Side-chain replacements in a minibinder for a response regulator receiver protein

The target was a response regulator receiver protein from Cyanophyceae.

Target sequence: MSLTLVGTVLIVEDSPSELELMSHYLKESGYNVIKTSGAKEALEQAILQNPDAIVTDVVMPGMSGFELCRSLKKNPATQKLPIVICSSKNLEIDRLWAMKQGADVYITKPYTREQLLRAIKSVVI

Starting binder sequence: QDYAEYFPPSASPGEKAEMEEIFRELVLKNGAFSEEDLRAFARDFFADPRQLPRTLRQLRRIRRRLRRRLRRRR

In silico complex, binder last:
Amino acid sequence: MSLTLVGTVLIVEDSPSELELMSHYLKESGYNVIKTSGAKEALEQAILQNPDAIVTDVVMPGMSGFELCRSLKKNPATQKLPIVICSSKNLEIDRLWAMKQGADVYITKPYTREQLLRAIKSVVI
Amino acid sequence: QDYAEYFPPSASPGEKAEMEEIFRELVLKNGAFSEEDLRAFARDFFADPRQLPRTLRQLRRIRRRLRRRLRRRR
């Protein structure tokens, strides 16, 4: 039994290989992981599972990670959920806009294990 | 493409033209945004006229930095 479980992270990533990589990094560090491949599923799971943080890409089919962020902040059940954005979009305007929409941390792809874990640790108490 | 409907009615024609130019340079050329995201961007940055002068200063600085980086080799 692991004494290193430090929380539950919901991840949202439509690329199967990127989803598995992120899940692997988080599980190795003691997090429980809920995997979702799109924003609609993520909204449902955020309510049902009450995770400690969510990590989402921005560019996804259907609802974008920015739309997901807006939806989470509008719903009282999820409005306090810390949001980490992990995206290939790396312009200063992308970061500014993410923060205005309520994201707590923004990391860019490609990312290292350490960058991801630092971001999650900063928002999971 | 006319984004004037996304901007506050109190903005002057000159301010609306500037907002549209900034929007085009920073958002449309950035790509990968849905029409809903473009509308949300305009609302987030331009809808509150009390914040508009501050927001425009911030966006002008971002645009200036971007233009400088594109002109320079790294």

All structures and effects on binding were computed rather than measured, each verdict reflecting how a structure prediction model scored the interface.

1. Lys16→Leu scored level with the starting design, which remained the reference. Neither side chain made steady contact with the target from this site in the binder's first helix, so trading charge for hydrophobicity apparently offered the interface nothing.

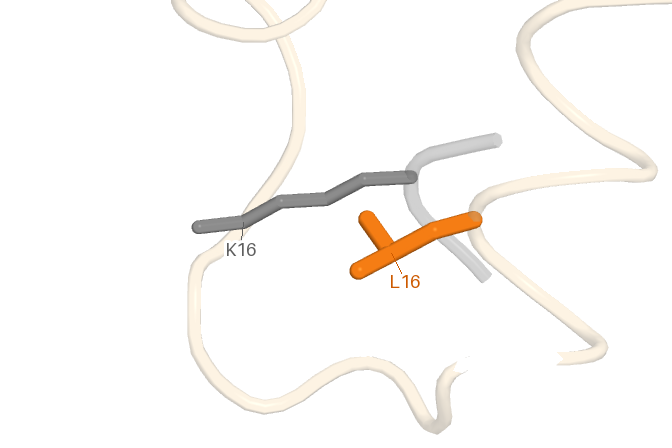
Lys16→Leu, with the old side chain gray and the new one orange; target residues, blue in close-ups, are too distant to appear here. Throughout, dashed lines are the polar contacts of just the one model drawn; some don't hold up in repeat predictions, and the text doesn't count them.

2. Gly31→Asp/Ser34→Thr/Gln58→Glu was far inferior by the score. In the reference, the binder's loop residues Gly31 and Ser34 grazed target Lys89 and Glu67, respectively, while Gln58 in its third helix rested on target Leu96. The variant could not be placed confidently on the target. Added negative charge or a more constrained loop might have been responsible, but the effects could not be separated.

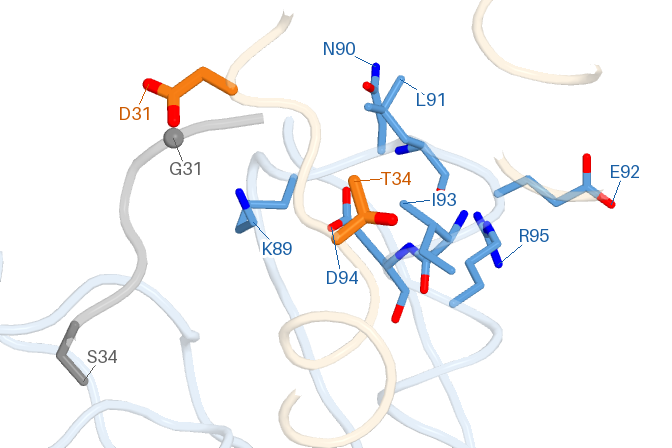
Gly31→Asp/Ser34→Thr, overlaid on the reference pose, with target residues Lys89 through Arg95.

3. Phe45→Met proved inferior to the reference. In the binder's second helix, methionine reached the same target residues as phenylalanine had: Leu96, Trp97 and Lys100. Neighbouring binder Asp44, however, lost its contact with target Trp97. A flexible chain may have covered this surface less snugly than a flat ring.

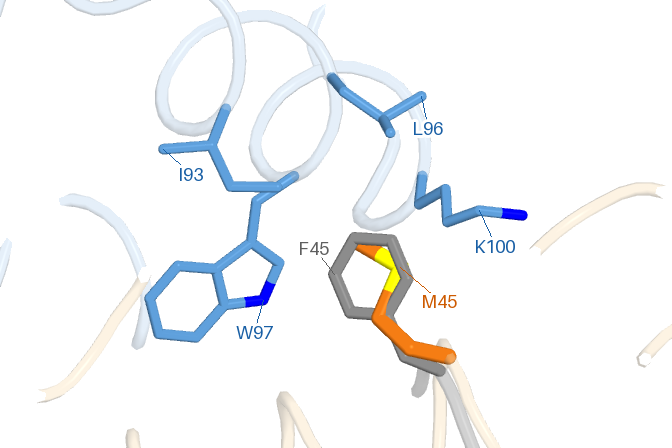
Phe45→Met beside target Ile93, Leu96, Trp97 and Lys100.

4. Ala47→Gly gave a far inferior score. The alanine, in the binder's second helix, had no steady target contact, yet the variant had no reliable predicted binding mode. Glycine favors helices much less than alanine does, so the cost may have arisen within the binder's own fold.

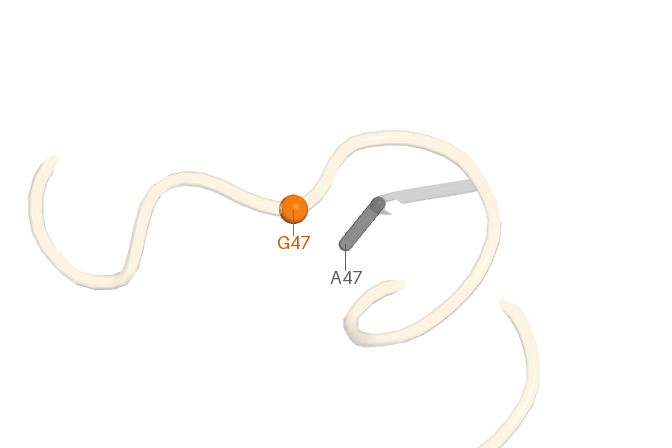
Ala47→Gly, overlaid on the reference pose, with no target residue near enough to draw.

5. Leu38→Lys was far superior by the score, and this variant became the reference. Neither residue steadily touched the target from this second-helix site, and binder Phe33 even lost its contact with target Phe66, so the contacts did not explain the gain. Lysine may have suited the solvent or the binder's nearby acidic residues better.

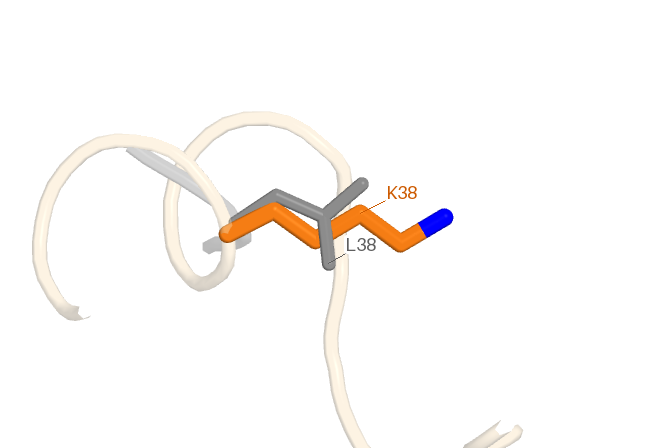
Leu38→Lys, with no target residue close enough to show.

6. Phe33→Leu/Asp37→Gly/Gln58→Met was far inferior to the new reference. Binder Phe33 had lain against target Trp97, and binder Gln58 against target Leu96. Asp37, in the binder's second helix, had hydrogen-bonded to target Ser64, touched Phe66 and formed a salt bridge with Arg70, despite the like charge of nearby Glu67. No confident complex emerged. Removing that polar side chain was a plausible cause, though it was not the only change.

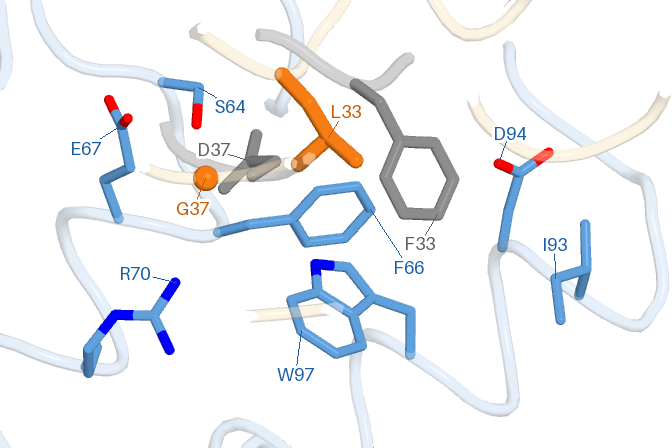
Phe33→Leu/Asp37→Gly with target residues including Ser64, Phe66, Arg70 and Trp97.

7. Ala32→Trp/Asp37→Tyr/Leu66→Tyr scored as far inferior. The binder's small loop residue Ala32 had fitted against target Phe66 and Lys89, while its third-helix Leu66 only brushed target Leu91. The variant's position on the target was uncertain. Three aromatic rings may have crowded the interface, and tyrosine could not reproduce the aspartate's salt bridge to target Arg70.

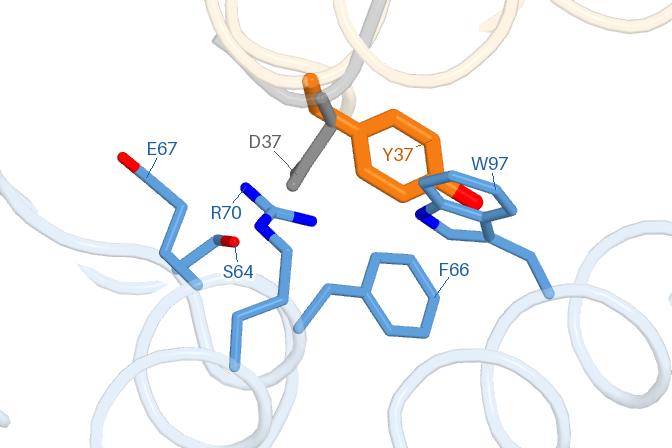
Asp37→Tyr, overlaid on the reference pose, near target Ser64, Phe66, Glu67, Arg70 and Trp97.

8. With Ala40→Ile/Phe41→Tyr/Leu66→Phe, the result was far inferior by the score. The binder's second-helix Ala40 and Phe41 had both met target Trp97, with Phe41 also reaching target Ile93, whereas binder Leu66 was peripheral. No dependable placement was found. A branched side chain or an added hydroxyl may have fitted poorly into this nonpolar patch.

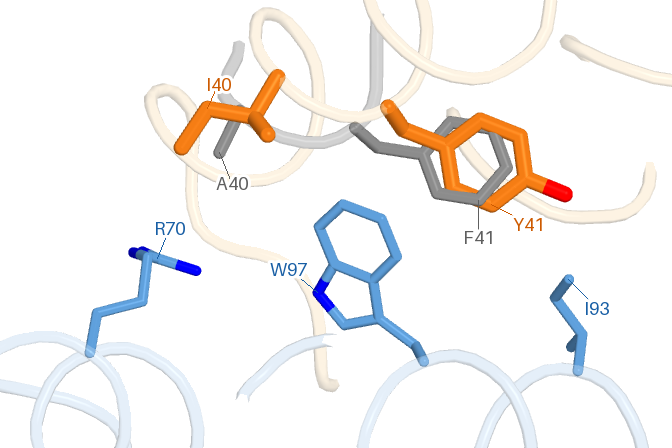
Ala40→Ile/Phe41→Tyr beside target Arg70, Ile93 and Trp97.

9. Phe33→Met was inferior by the score. Methionine preserved this binder loop position's contact with target Trp97, and no contacts changed elsewhere. The difference probably lay in the quality of packing, since an aromatic ring offers tryptophan a broader, more rigid partner.

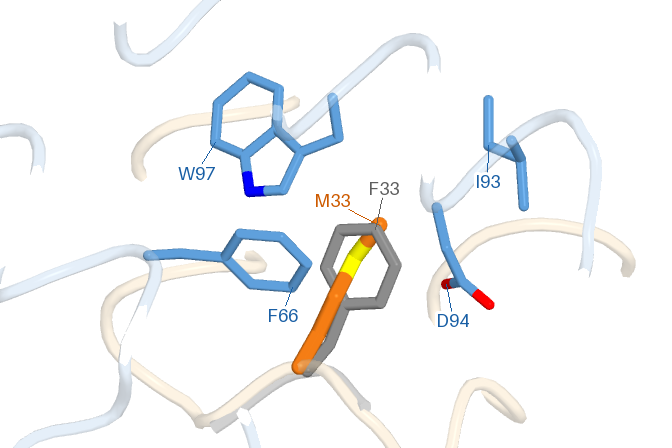
Phe33→Met with target Phe66, Ile93, Asp94 and Trp97.

10. Asn30→Lys/Gly31→Tyr/Phe33→Glu came out far inferior. In the binder's loop, Lys30 exchanged asparagine's hydrogen bond to target Asp94 for a salt bridge. Tyr31, where glycine had made only glancing contacts, met target Phe66 and Trp97 and hydrogen-bonded to Asp94. However, binder Glu33 gave up the contact with target Trp97, and binder Leu26 and Ala32 parted from target Ile93 and Lys89, respectively. The new interactions apparently could not repay the lost packing.

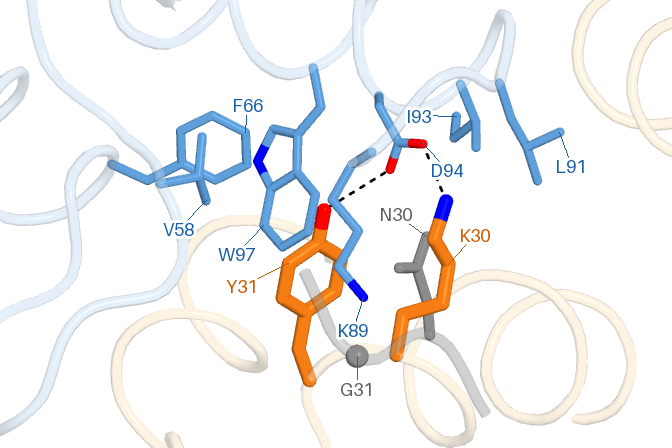
Asn30→Lys/Gly31→Tyr with target residues including Phe66, Lys89, Asp94 and Trp97.

11. Asp37→Lys alone made the design far inferior by the score. The reversal put a positive charge where aspartate had paired with target Arg70 and hydrogen-bonded to target Ser64, and the binder could no longer be placed with confidence. Any attraction to target Glu67 seemed an inadequate substitute.

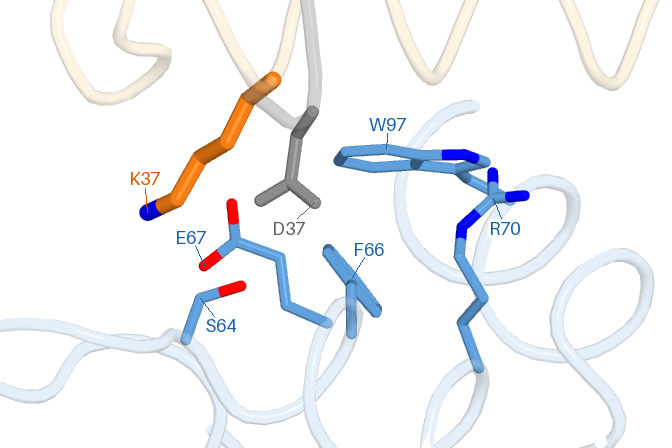
Asp37→Lys near target Ser64, Phe66, Glu67, Arg70 and Trp97.

12. Asn30→Phe/Ala32→Val/Phe45→Tyr was far inferior to the reference. Phenylalanine could not supply asparagine's hydrogen bond to target Asp94, valine added bulk where alanine had met target Phe66 and Lys89, and tyrosine added a hydroxyl to the ring that had covered target Leu96, Trp97 and Lys100. Without a trustworthy complex, each remained a possible cause.

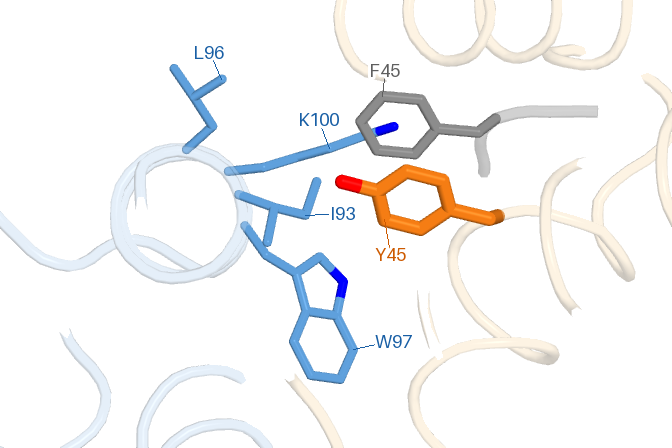
Phe45→Tyr beside target Ile93, Leu96, Trp97 and Lys100.

13. Gly31→Asp/Glu36→Asp/Gln58→Glu was comparable to the reference by the score and was not retained. Binder Asp31 gained a salt bridge to target Lys89, and binder Glu58 still rested on target Leu96. In the second helix, Asp36 kept glutamate's contact with target Glu67 and gained a salt bridge to target Arg70, but brought its charge close to Glu67. Repulsion and the cost of shedding water may have offset the new pairs.

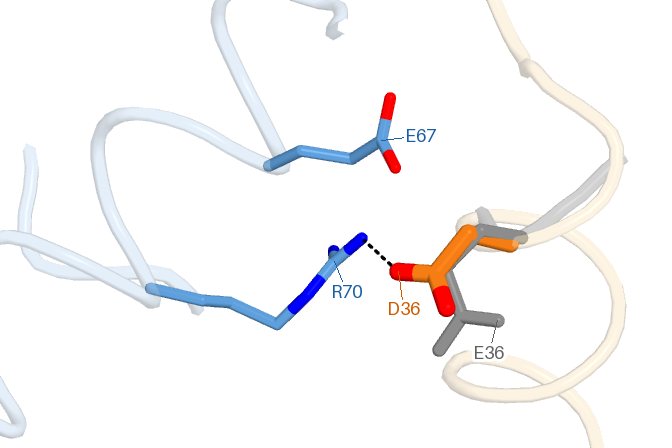
Glu36→Asp with target Glu67 and Arg70.

14. Arg69→Leu left the score essentially unchanged, and the reference stood. The arginine, in the binder's third helix, had skimmed target Asn90 and Leu91, while leucine skimmed only Leu91. This position seemed too peripheral for the change to matter.

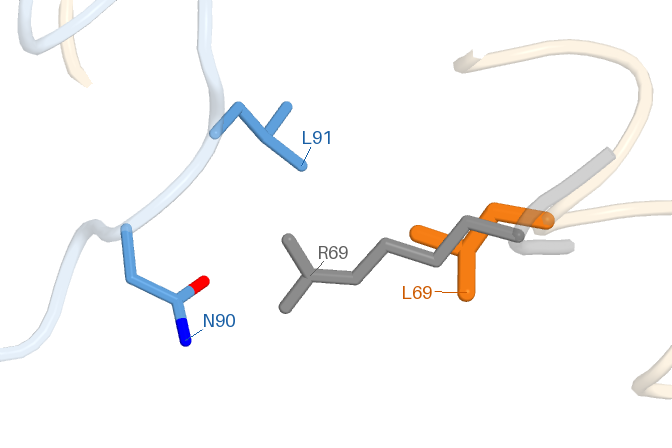
Arg69→Leu near target Asn90 and Leu91.

15. Phe33→Ile/Phe41→Gly/Phe45→Gln produced a far inferior variant. All three binder rings had contacted target Trp97, with Phe41 also covering target Ile93 and Phe45 reaching target Leu96 and Lys100. No convincing complex was predicted, probably because much of the hydrophobic face had been removed at once.

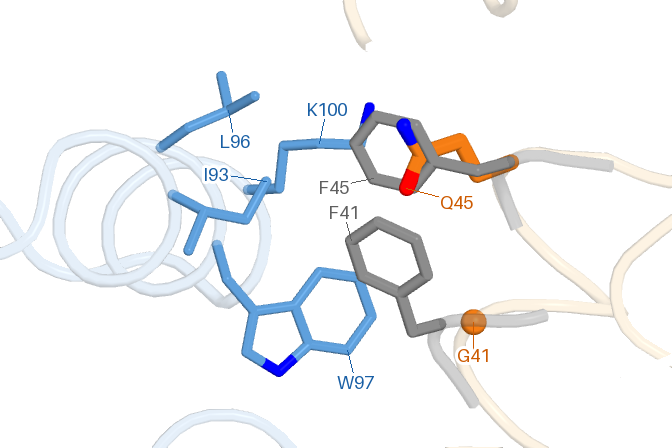
Phe41→Gly/Phe45→Gln, overlaid on the reference pose, with target Ile93, Leu96, Trp97 and Lys100.

16. By the score, Asp37→Met was far inferior. Methionine lay against target Phe66, Glu67 and Trp97 but lost the hydrogen bond to Ser64 and the salt bridge to Arg70. Binder Asp44 paired with that arginine instead, while binder Glu36 traded its packing on target Glu67 for a close approach of like charges. Together with the lysine variant, this suggested that position 37 needed aspartate's polar interactions.

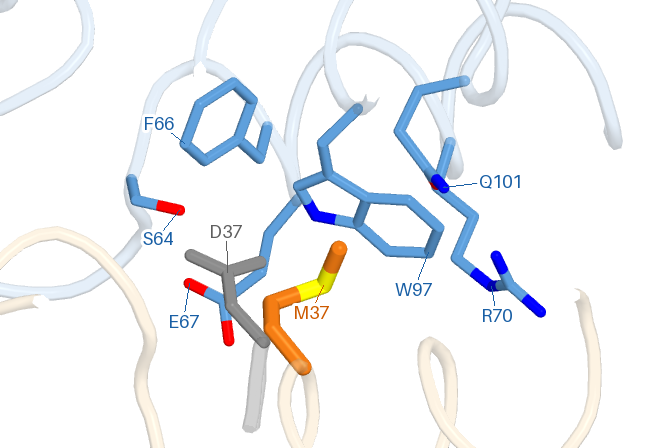
Asp37→Met with target residues including Ser64, Phe66, Glu67, Arg70 and Trp97.

17. Ala32→Asp/Lys38→Leu/Ala40→Ile was far inferior by the score. Binder Asp32 only grazed target Lys89, losing alanine's fit against it and Phe66. Binder Ile40 touched target Arg70 as well as Trp97, while binder Glu36 and Asp44 lost their packing contacts. Leu38 made no steady target contact, but it undid the earlier favorable replacement, so the other two changes could not be assigned the blame.

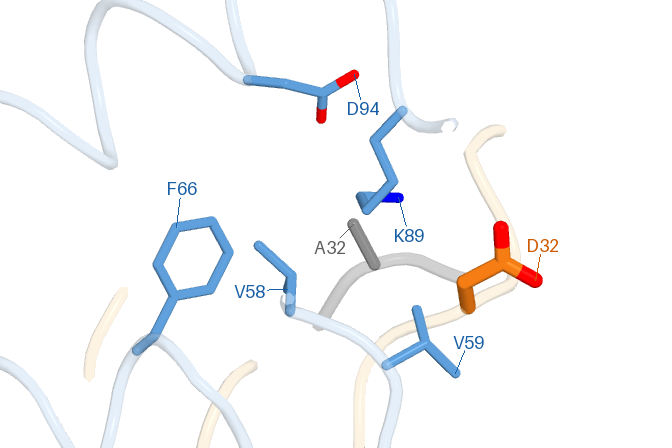
Ala32→Asp near target Val58, Val59, Phe66, Lys89 and Asp94.

18. Pro8→Ala/Glu36→Asp/Phe45→Met was superior by the score and became the reference. Binder loop position 8 had no steady target contact before or after. Asp36 again added a salt bridge to target Arg70 while lying near target Glu67, and Met45 held target Trp97 and Lys100 but lost Leu96. Methionine alone had been inferior in the starting design, and Asp36 had appeared in a neutral combination, so the gain may have depended on context and could not be credited to one replacement.

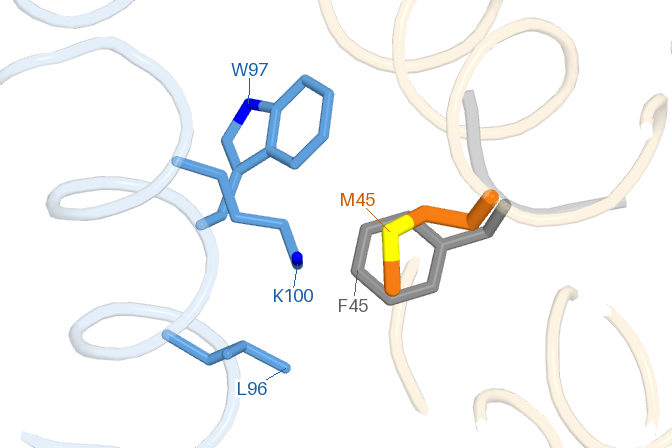
Phe45→Met beside target Leu96, Trp97 and Lys100.

The best design overall carried Pro8→Ala/Glu36→Asp/Leu38→Lys/Phe45→Met. It was far superior to the start by the score, and its interface was predicted with confidence.

Final binder sequence: QDYAEYFAPSASPGEKAEMEEIFRELVLKNGAFSEDDKRAFARDMFADPRQLPRTLRQLRRIRRRLRRRLRRRR

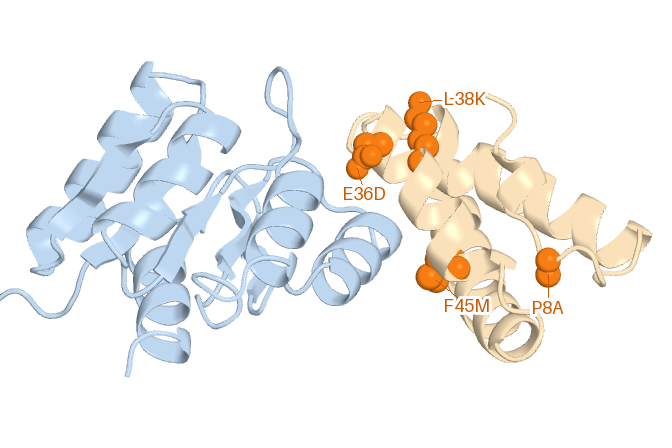
The final complex, with the target pale blue, the binder pale orange and side chains that differ from the start as orange spheres.

The predictions favored a hydrophobic face around target Ile93, Leu96 and Trp97. Binder Phe33, Ala40, Phe41 and Met45 gathered around the tryptophan, while binder Leu26, Gln58 and Ile62 extended the coverage over the other two residues. Phenylalanine was preferred to methionine at binder position 33, whereas position 45 accommodated either in a suitable background. Small residues at 32 and 40 and phenylalanine at 41 appeared prudent, although these were changed only in combinations.

The clearest polar preference was for aspartate at binder position 37, facing target Ser64 and Arg70. In the final model, binder Asp36 shared that arginine, and binder Asn30, Ser34 and Arg65 paired with target Asp94, Glu67 and Glu92, respectively. Lysine was strongly favored over leucine at binder position 38, despite making no steady target contact. The predictions argued against removing or reversing the charge at 37, stripping the aromatic face, placing glycine at helical position 47, or sacrificing existing packing for extra salt bridges.